# Fitting an antibody Fv to a bacterial glyoxalase-like domain

The site on this bacterial glyoxalase-like domain protein posed a problem of mixed chemistry. Its loops were rich in glycine and alanine, which offer a binder little beyond backbone and small nonpolar surfaces, while its strands set aromatic rings beside both acidic and basic side chains.

Target sequence: MFDHVIKVAFVVEDVAQAVEFYTQTLDLEVEARYPSGAGQGEDFVFLKSKTIYVELLPRKAMGGAPVGFHHLAFKADNVDTRLAELKRRGATITAEAFDAGVGGIRLGDFEGPGGVLLRLFSKPGL

Starting antibody Fv, heavy (VH) and light (VL) chains: VH: EVQLVESGGGLVQPGGSLRLSCAASGFTIKYGFMHWVRQAPGKGLEWLGEISPRAGETDYADSVKGRFTISADTSKNTAYLQMNSLRAEDTAVYYCARSGFSYGGRALQYWGQGTLVTVSS VL: DIQMTQSPSSLSASVGDRVTITCRASQDIIYFLAWYQQKPGKAPKLLIYSASTLQSGVPSRFSGSGSGTDFTLTISSLQPEDFATYYCQQYYDLPFTFGQGTKVEIK

Backbone model:
């Protein structure tokens, strides 16, 4: 039982260029930036839309993962409980519940059909 | 339950080669990173390198670059460390470890038990 | 490469003592700092990540603080099972690097 899709995440080659596109061309707003560990300007960026967030993942922080779609995230009031229920329903858990260490964000990952990466997500105020 | 099990350690002569395996269970290695870390007898920890199995991208510490190769087989849920041109200073316990792809998840959350490699004539 | 320097290299303490271990990075690593505990013959175990976030299942007597270049691991009341070697590790930039370790021994 999930509230909704809250975020789509994309790997990008150039974070600054991507931010410029989403803000200048699409009128989205940067809601948050979190350092990724890949150096200056290589942040995880949350862009606010009317309904869901767009997250930009710097390719340098993603082990050279392909540019493009990376995962969908679903809002969960309690990531731990929801992840346990997904496991009971037969989902393959790819990451047990953990705190991101930034923004009060808690995460847990599972695999969808075709090997797509899916994420449970909670953040204070969302 | 997440488990990582290393195998393939043993005695090898200087200049020789050895291949270590790291079999994962309780998660799919496709997402995140697999790492190799070694510890020489009585010494500290040394990060050797990582692989993103999804992307096939690797990175290595300078001490092993050109001699060691990390690979992964997602169909077997296993990472590998190919060690060539082995030297006495490569004698260590070799650990595999797993991290996620973002935020604090990049820390080495899960570790195997280690496998001993001894390089001696 | 980012060098990680731990202090002290070893210390002796009694059960119930407050223990503090420091770790200094050679450059700004923001909060991308982890602490590991290793007992003889065992693999390291993650205690703290993101400088101050406690790993699941780790007792609350462990805490981490700091940002930038200076970091601290604190054990508020040392227990018999806490006698071990502790390593800090940066995961800000490749190659990832560890401190040299701090051995905590029974006094």
């Amino acid at each position: 039982m999930f509230d909704h899709v809250i975020k789509v995440a994309f790997v990008v080659e150039d974070v600054a260029q991507a931010v410029e596109f989403y803000t200048q061309t699409l009128d989205l707003e940067v809601e948050a930036r979190y350092p990724s560990g890949a150096g200056q300007g290589e942040d995880f960026v949350f862009l606010k839309s009317k309904t869901i967030y767009v997250e930009l993942l710097p390719r340098k922080a993603m082990g050279g993962a392909p540019v493009g779609f990376h995962h969908l995230a679903f809002k969960a009031d309690n990531v731990d409980t929801r992840l346990a229920e997904l496991k009971r329903r037969g989902a393959t858990i790819t990451a047990e519940a953990f705190d991101a260490g930034v923004g009060g964000i808690r995460l847990g990952d599972f695999e969808g059909p075709g090997g797509v990466l899916l994420r449970l997500f909670s953040k204070p105020g969302l | 339950e997440v488990q990582l099990v290393e195998s393939g350690g043993g005695l090898v002569q200087p200049g020789g080669s050895l291949r270590l395996s790291c079999a994962a269970s309780g998660f799919t290695i496709k997402y995140g990173f697999m790492h190799w870390v070694r510890q020489a007898p009585g010494k500290g920890l040394e990060w050797l390198g990582e692989i993103s199995p999804r992307a096939g991208e690797t990175d290595y510490a300078d001490s092993v670059k050109g001699r060691f190769t990390i690979s992964a087989d997602t169909s077997k849920n296993t990472a590998y460390l190919q060690m060539n041109s082995l030297r006495a200073e490569d004698t260590a316990v070799y650990y595999c470890a797993r991290s996620g792809f973002s935020y604090g998840g990049r820390a080495l959350q899960y570790w195997g038990q280690g496998t001993l490699v001894t390089v001696s004539s | 490469d980012i060098q990680m320097t731990q202090s002290p290299s070893s210390l002796s303490a009694s059960v119930g003592d407050r223990v503090t271990i420091t770790c200094r990075a050679s450059q700004d690593i923001i909060y991308f700092l982890a602490w590991y505990q290793q007992k003889p013959g065992k693999a390291p175990k993650l205690l703290i990540y993101s400088a101050s976030t406690l790993q699941s299942g780790v007792p609350s007597r462990f805490s981490g603080s700091g940002s930038g270049t200076d970091f601290t691991l604190t054990i508020s009341s040392l227990q018999p099972e806490d006698f071990a070697t502790y390593y800090c590790q940066q995961y800000y930039d490749l190659p990832f690097t560890f401190g040299q370790g701090t051995k905590v021994e029974i006094k």

Numbering is sequential along each chain, and binder residues are marked heavy or light. All structures and binding effects here are computed estimates that only experiments could confirm.

## 1. Heavy Y31L + heavy R98G + light S50N

My reading of the prediction was that these edits weakened binding. Heavy Tyr31 had rested against target Thr94, Glu111 and Leu117, hydrogen bonding to Glu111 and the Gly115 backbone. Heavy Arg98 had bonded to the target's Thr94 backbone, while light Ser50 only grazed the surface. Leucine and glycine cannot make those side-chain bonds, a plausible cost, but the variant could not be placed reliably. The starting sequence remained the working design.

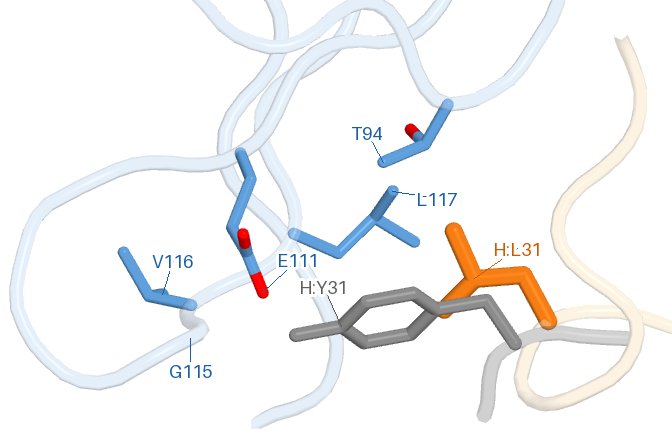
Heavy Y31L near target Thr94, Glu111, Gly115 and Leu117, with the old side chain gray, the new one orange and target residues blue. Dashes in these pictures mark polar contacts in a single prediction; the text goes by what most predictions agree on, which may be fewer bonds.

## 2. Heavy T28N + heavy A55H

Engineered into the working design, this pair roughly preserved predicted binding. Heavy Asn28 gave up threonine's contact with target Thr94, while the larger heavy His55 extended from target Gly64 to Ala65 and Pro66. Heavy Glu57 gained a bond to the target's Gly64 backbone, but heavy Arg54 lost its bond to target His70, and heavy Phe33 left target Met62. Gains and losses may have cancelled, and neither edit was kept.

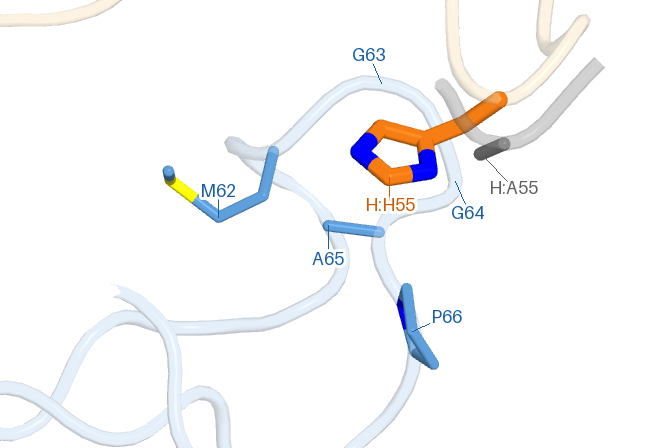
Heavy A55H beside the target loop from Met62 to Pro66.

## 3. Heavy Y103F + light Y49I + light Y92F

Introducing these edits left computed binding essentially intact. Heavy Phe103 stayed among target Tyr34, Phe44, Ala100 and Val102, though without tyrosine's hydrogen bond to Glu55 or its contact with Leu107. Light Ile49 still touched target Asp99 but no longer bonded to its backbone, and light Phe92 stayed against target Gly37. All three hydroxyls therefore looked dispensable while nonpolar contact remained. The working design was unchanged.

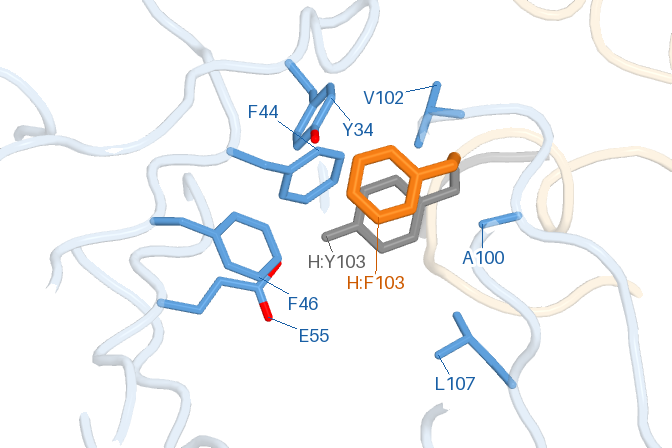
Heavy Y103F among target Tyr34, Phe44, Glu55, Ala100, Val102 and Leu107.

## 4. Heavy S102E + heavy Y103K + heavy Y110F

The sequence containing these edits was predicted to bind far more loosely. Heavy Ser102 had hydrogen bonded to target Arg119, heavy Tyr103 had occupied the largely nonpolar pocket by target Phe44, and heavy Tyr110 had only brushed target Glu96. No dependable structure emerged. Placing neighboring charges where a small polar group and a ring had fitted probably carried a desolvation cost. The variant was discarded.

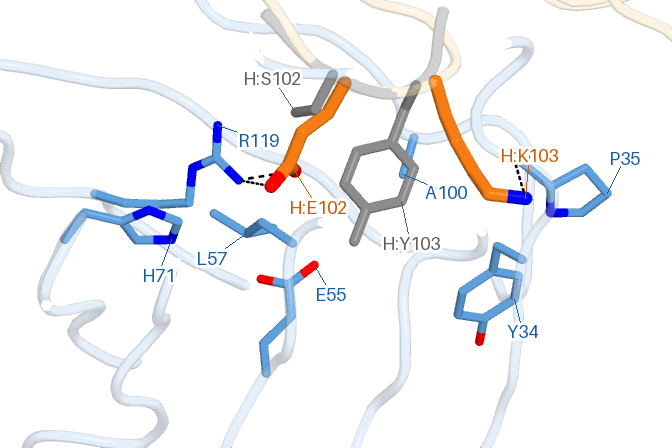
Heavy Y103K + heavy S102E near target Tyr34, Glu55, His71 and Arg119.

## 5. Heavy E57D + heavy G105Q

Bearing these substitutions, the binder had about the same predicted strength. The shorter heavy Asp57 remained against target Gly63 and Gly64 but lost glutamate's salt bridge to Arg59. Heavy Gln105 reached target Phe98, which glycine had scarcely approached. The new contact may have offset the lost ion pair, and the working design stood.

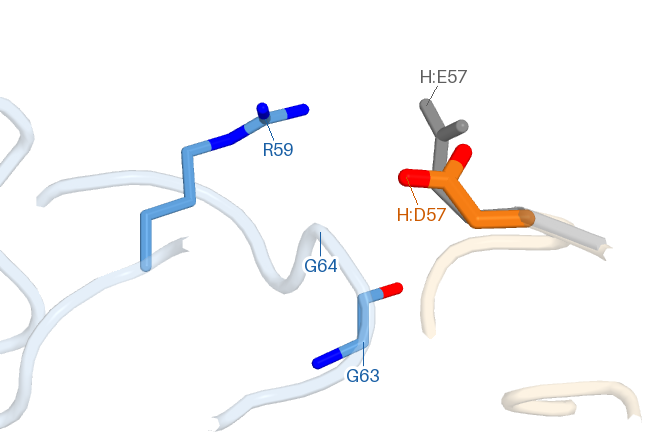
Heavy E57D beside target Arg59, Gly63 and Gly64.

## 6. Light I30E + light Y49F

I took the prediction to mean that this pair weakened binding greatly. Light Ile30 had lain against target Pro35, and light Tyr49, a framework residue, had bonded to the target's Asp99 backbone. The variant's placement was uncertain. Because variant 3 had tolerated losing that bond, I suspected the carboxylate facing a nonpolar proline, although the edits were not separated. Both were dropped.

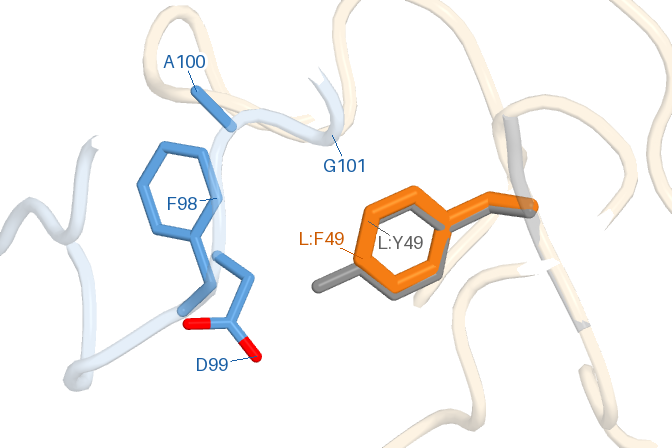
Light Y49F, laid onto the earlier design's pose, near target Phe98, Asp99, Ala100 and Gly101.

## 7. Heavy I29R + light T53S

Built into the working design, these edits tightened predicted binding. Heavy Ile29 had made no lasting contact, whereas arginine's long side chain formed a salt bridge with target Asp109, despite the like charge of target Arg119 nearby. Light Ser53 kept threonine's contact with target Asp99 and added a hydrogen bond.

The binder also shifted, carrying heavy Tyr31 from target Thr94 and Glu111 to Gly64, Ala65 and Pro66. The new polar pairings, the repositioning or both could explain the gain. This variant became the working design.

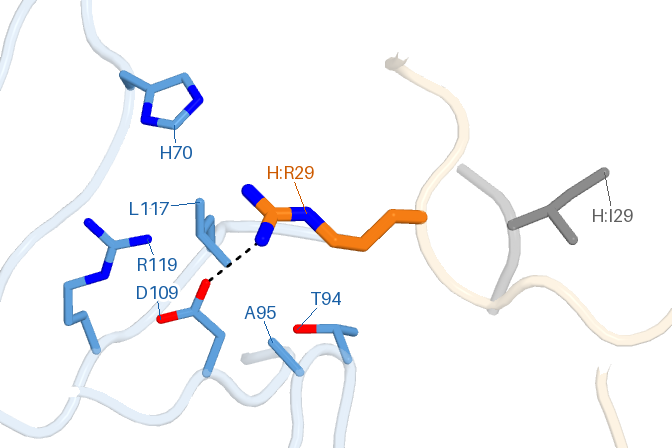
Heavy I29R near target Thr94, Asp109, Leu117 and Arg119.

## 8. Heavy R29Q + heavy Y103D + heavy R106Q

Introducing this trio lowered computed binding. Heavy Gln29 lost the salt bridge to target Asp109. Heavy Asp103 paired with target Arg119, but abandoned tyrosine's contacts with Ala100 and Leu107 and set a negative charge near Glu55, its former hydrogen-bond partner. Heavy Gln106 skimmed less of the target than arginine had. The new ion pair apparently could not repay these losses, and the edits were set aside.

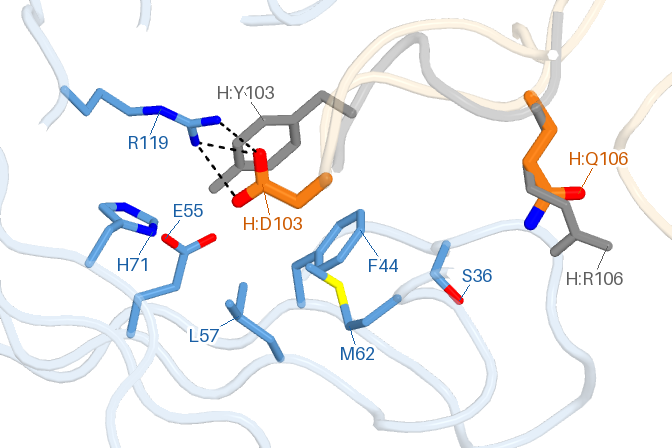
Heavy Y103D + heavy R106Q near target Ser36, Phe44, Glu55, Met62 and Arg119.

## 9. Heavy Y31F + heavy R106W

The sequence carrying this pair bound much more loosely in the prediction and had no well-defined pose. Heavy Tyr31 had covered target Gly64 through Pro66, while heavy Arg106 had lightly touched the target loops around Gly37 and Lys60. Those contacts did not explain so large a drop, though a rigid tryptophan might have crowded space that suited a flexible arginine. Neither edit was retained.

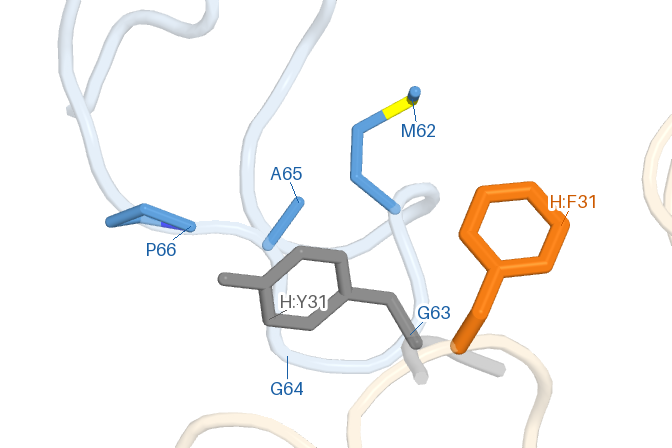
Heavy Y31F, laid onto the earlier design's pose, beside target Met62 through Pro66.

## 10. Heavy F101G + light Y31F

With these substitutions, the binder's expected strength was about unchanged. Heavy Phe101, well engaged at the start, had no persistent contact in the shifted pose, which probably made its ring expendable. Light Phe31 kept tyrosine's contact with target Val102 and added Gly101. The salt bridge from heavy Arg29 to target Asp109 also disappeared, along with the nearby like-charge pairing, cautioning against crediting that bridge too much. The working design stayed as it was.

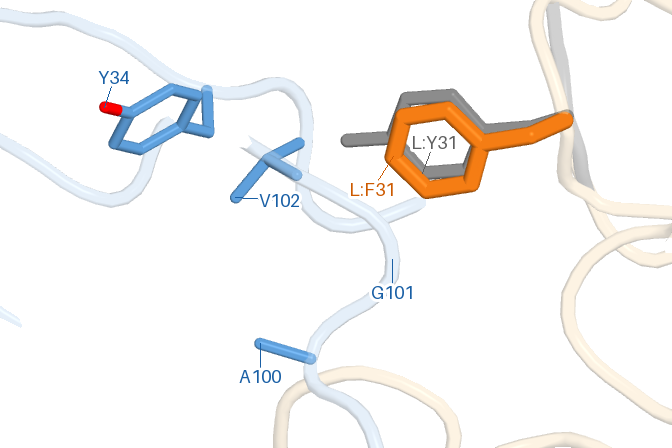
Light Y31F near target Tyr34, Ala100, Gly101 and Val102.

## 11. Heavy F33W + heavy E57D + light F96L

My reading of the calculation was that these edits strengthened binding. Heavy Trp33 met target Ala61 and Gly63, as phenylalanine had. Heavy Asp57 kept the salt bridge to target Arg59, unlike in variant 5, and neither residue at light 96 made steady contact.

Elsewhere, heavy Ser102 gained target Phe98 and light Ser50 gained target Gly101, while light Ser53 lost its hold on target Asp99. The edited residues' own contacts did not explain the improvement, so subtle reseating was a possibility. All three edits entered the working design.

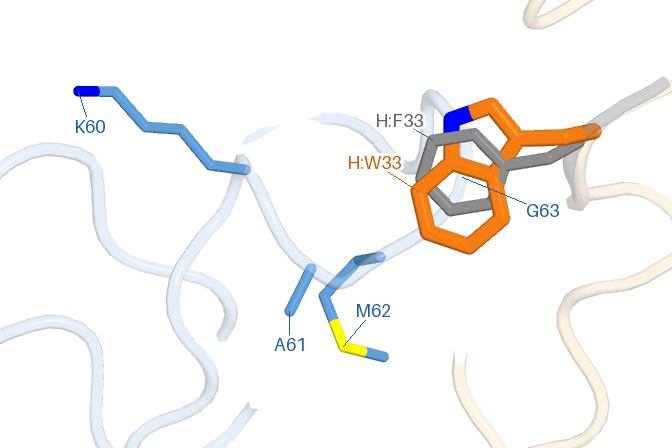
Heavy F33W beside target Lys60, Ala61, Met62 and Gly63.

## 12. Heavy G105Q + light Y91D + light L94F

Engineered into the working design, these edits tightened predicted binding greatly. Heavy Gln105 hydrogen bonded to the target's Ala100 backbone, and light Phe94 covered target Ala38 and Gly39, where neither old residue had held a contact. Light Tyr91 had merely grazed target Gly37, but light Asp91 and its neighbor Tyr92 now formed backbone-to-backbone bonds with target Ala38. Heavy Trp33 also gained target Met62, while heavy Tyr103 lost target Leu107.

Since light Asp91 bonded through its backbone, removing the bulky ring may have mattered more than adding charge, by letting the loops approach. No edit could be credited alone, and all were carried forward.

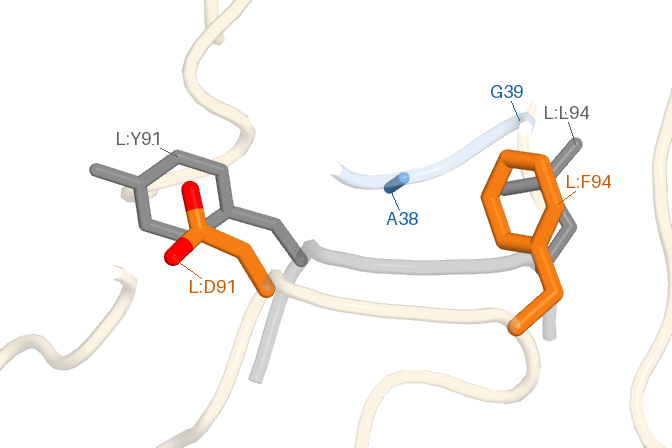
Light Y91D + light L94F beside target Ala38 and Gly39.

## 13. Heavy T28Y + light Y49T + light S53T

Introducing these edits sharply lowered expected binding and left no trustworthy pose. Heavy Thr28 had touched target Thr94 and bonded to its backbone, and light Tyr49 had done likewise at target Asp99. Light Ser53 was only marginally engaged. Asparagine at heavy 28 and isoleucine at light 49 had been tolerated earlier, so excess bulk at the former or too little reach at the latter seemed plausible. The working design was retained.

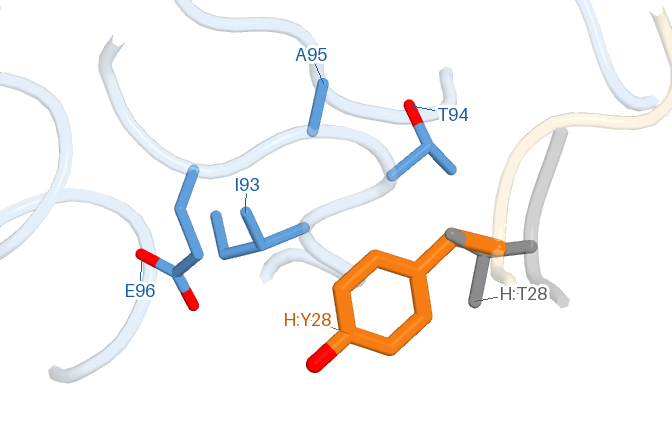
Heavy T28Y beside target Ile93, Thr94, Ala95 and Glu96.

## 14. Heavy R29N + heavy Y31K + heavy D57S

The sequence containing these edits was modelled as binding far more loosely, with no reliable placement. It removed the charges with which heavy Arg29 and Asp57 had paired with target Asp109 and Arg59, and replaced the heavy Tyr31 ring lying over target Gly64 through Pro66. Each bridge had been lost before without a net penalty, so the combined loss or the missing ring probably mattered. The edits were not adopted.

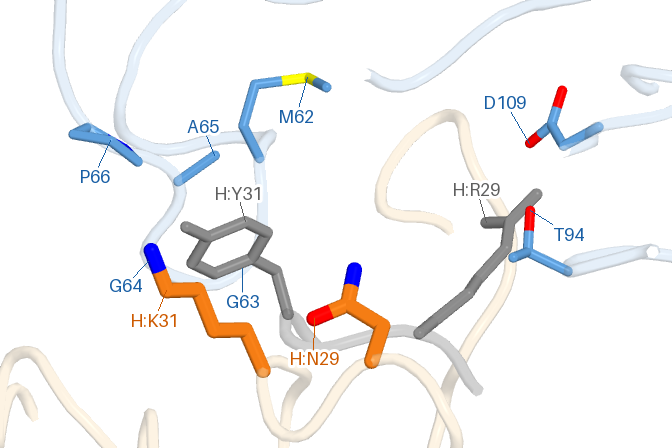
Heavy Y31K + heavy R29N, laid onto the earlier design's pose, near target Gly64, Pro66, Thr94 and Asp109.

## The final design

Variant 12 was the best overall, with a confidently modelled interface and far stronger predicted binding than the start. It carried heavy I29R + F33W + E57D + G105Q and light T53S + Y91D + L94F + F96L.

Final sequences: VH: EVQLVESGGGLVQPGGSLRLSCAASGFTRKYGWMHWVRQAPGKGLEWLGEISPRAGDTDYADSVKGRFTISADTSKNTAYLQMNSLRAEDTAVYYCARSGFSYGQRALQYWGQGTLVTVSS VL: DIQMTQSPSSLSASVGDRVTITCRASQDIIYFLAWYQQKPGKAPKLLIYSASSLQSGVPSRFSGSGSGTDFTLTISSLQPEDFATYYCQQDYDFPLTFGQGTKVEIK

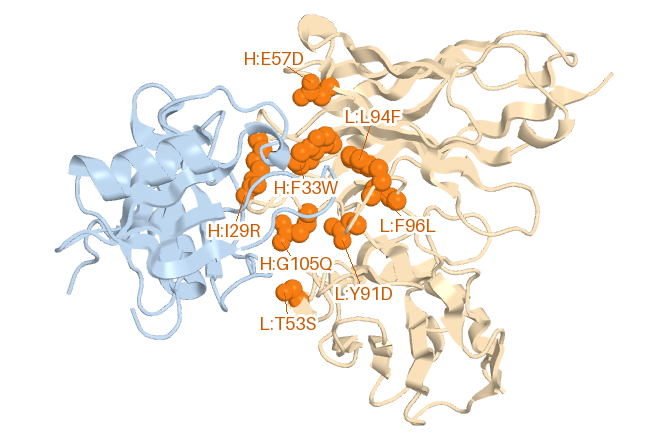
The final complex, with the target pale blue, the binder pale orange and side chains that differ from the start as orange spheres.

## What this target wants from a binder

The predictions favored rings against the target's small loop residues: heavy Tyr31 and Trp33 along target Ala61 through Pro66, and light Phe32 and Phe94 along target Pro35 through Gly39. They also favored tyrosine or phenylalanine at heavy 103 near target Phe44, and nonpolar light Ile30 against target Pro35.

Exposed target backbone was well served by hydrogen bonds from heavy Thr28, Ser52 and Gln105, light Tyr49, and the main chain of light 91 and 92. Heavy Arg29, Asp57 and Ser102 suited target Asp109, Arg59 and Arg119, respectively.

The predictions argued against charge at heavy 103 or light 30, and against replacing heavy Tyr31 or Arg106. Because every variant combined edits, these preferences remained inferences about individual positions.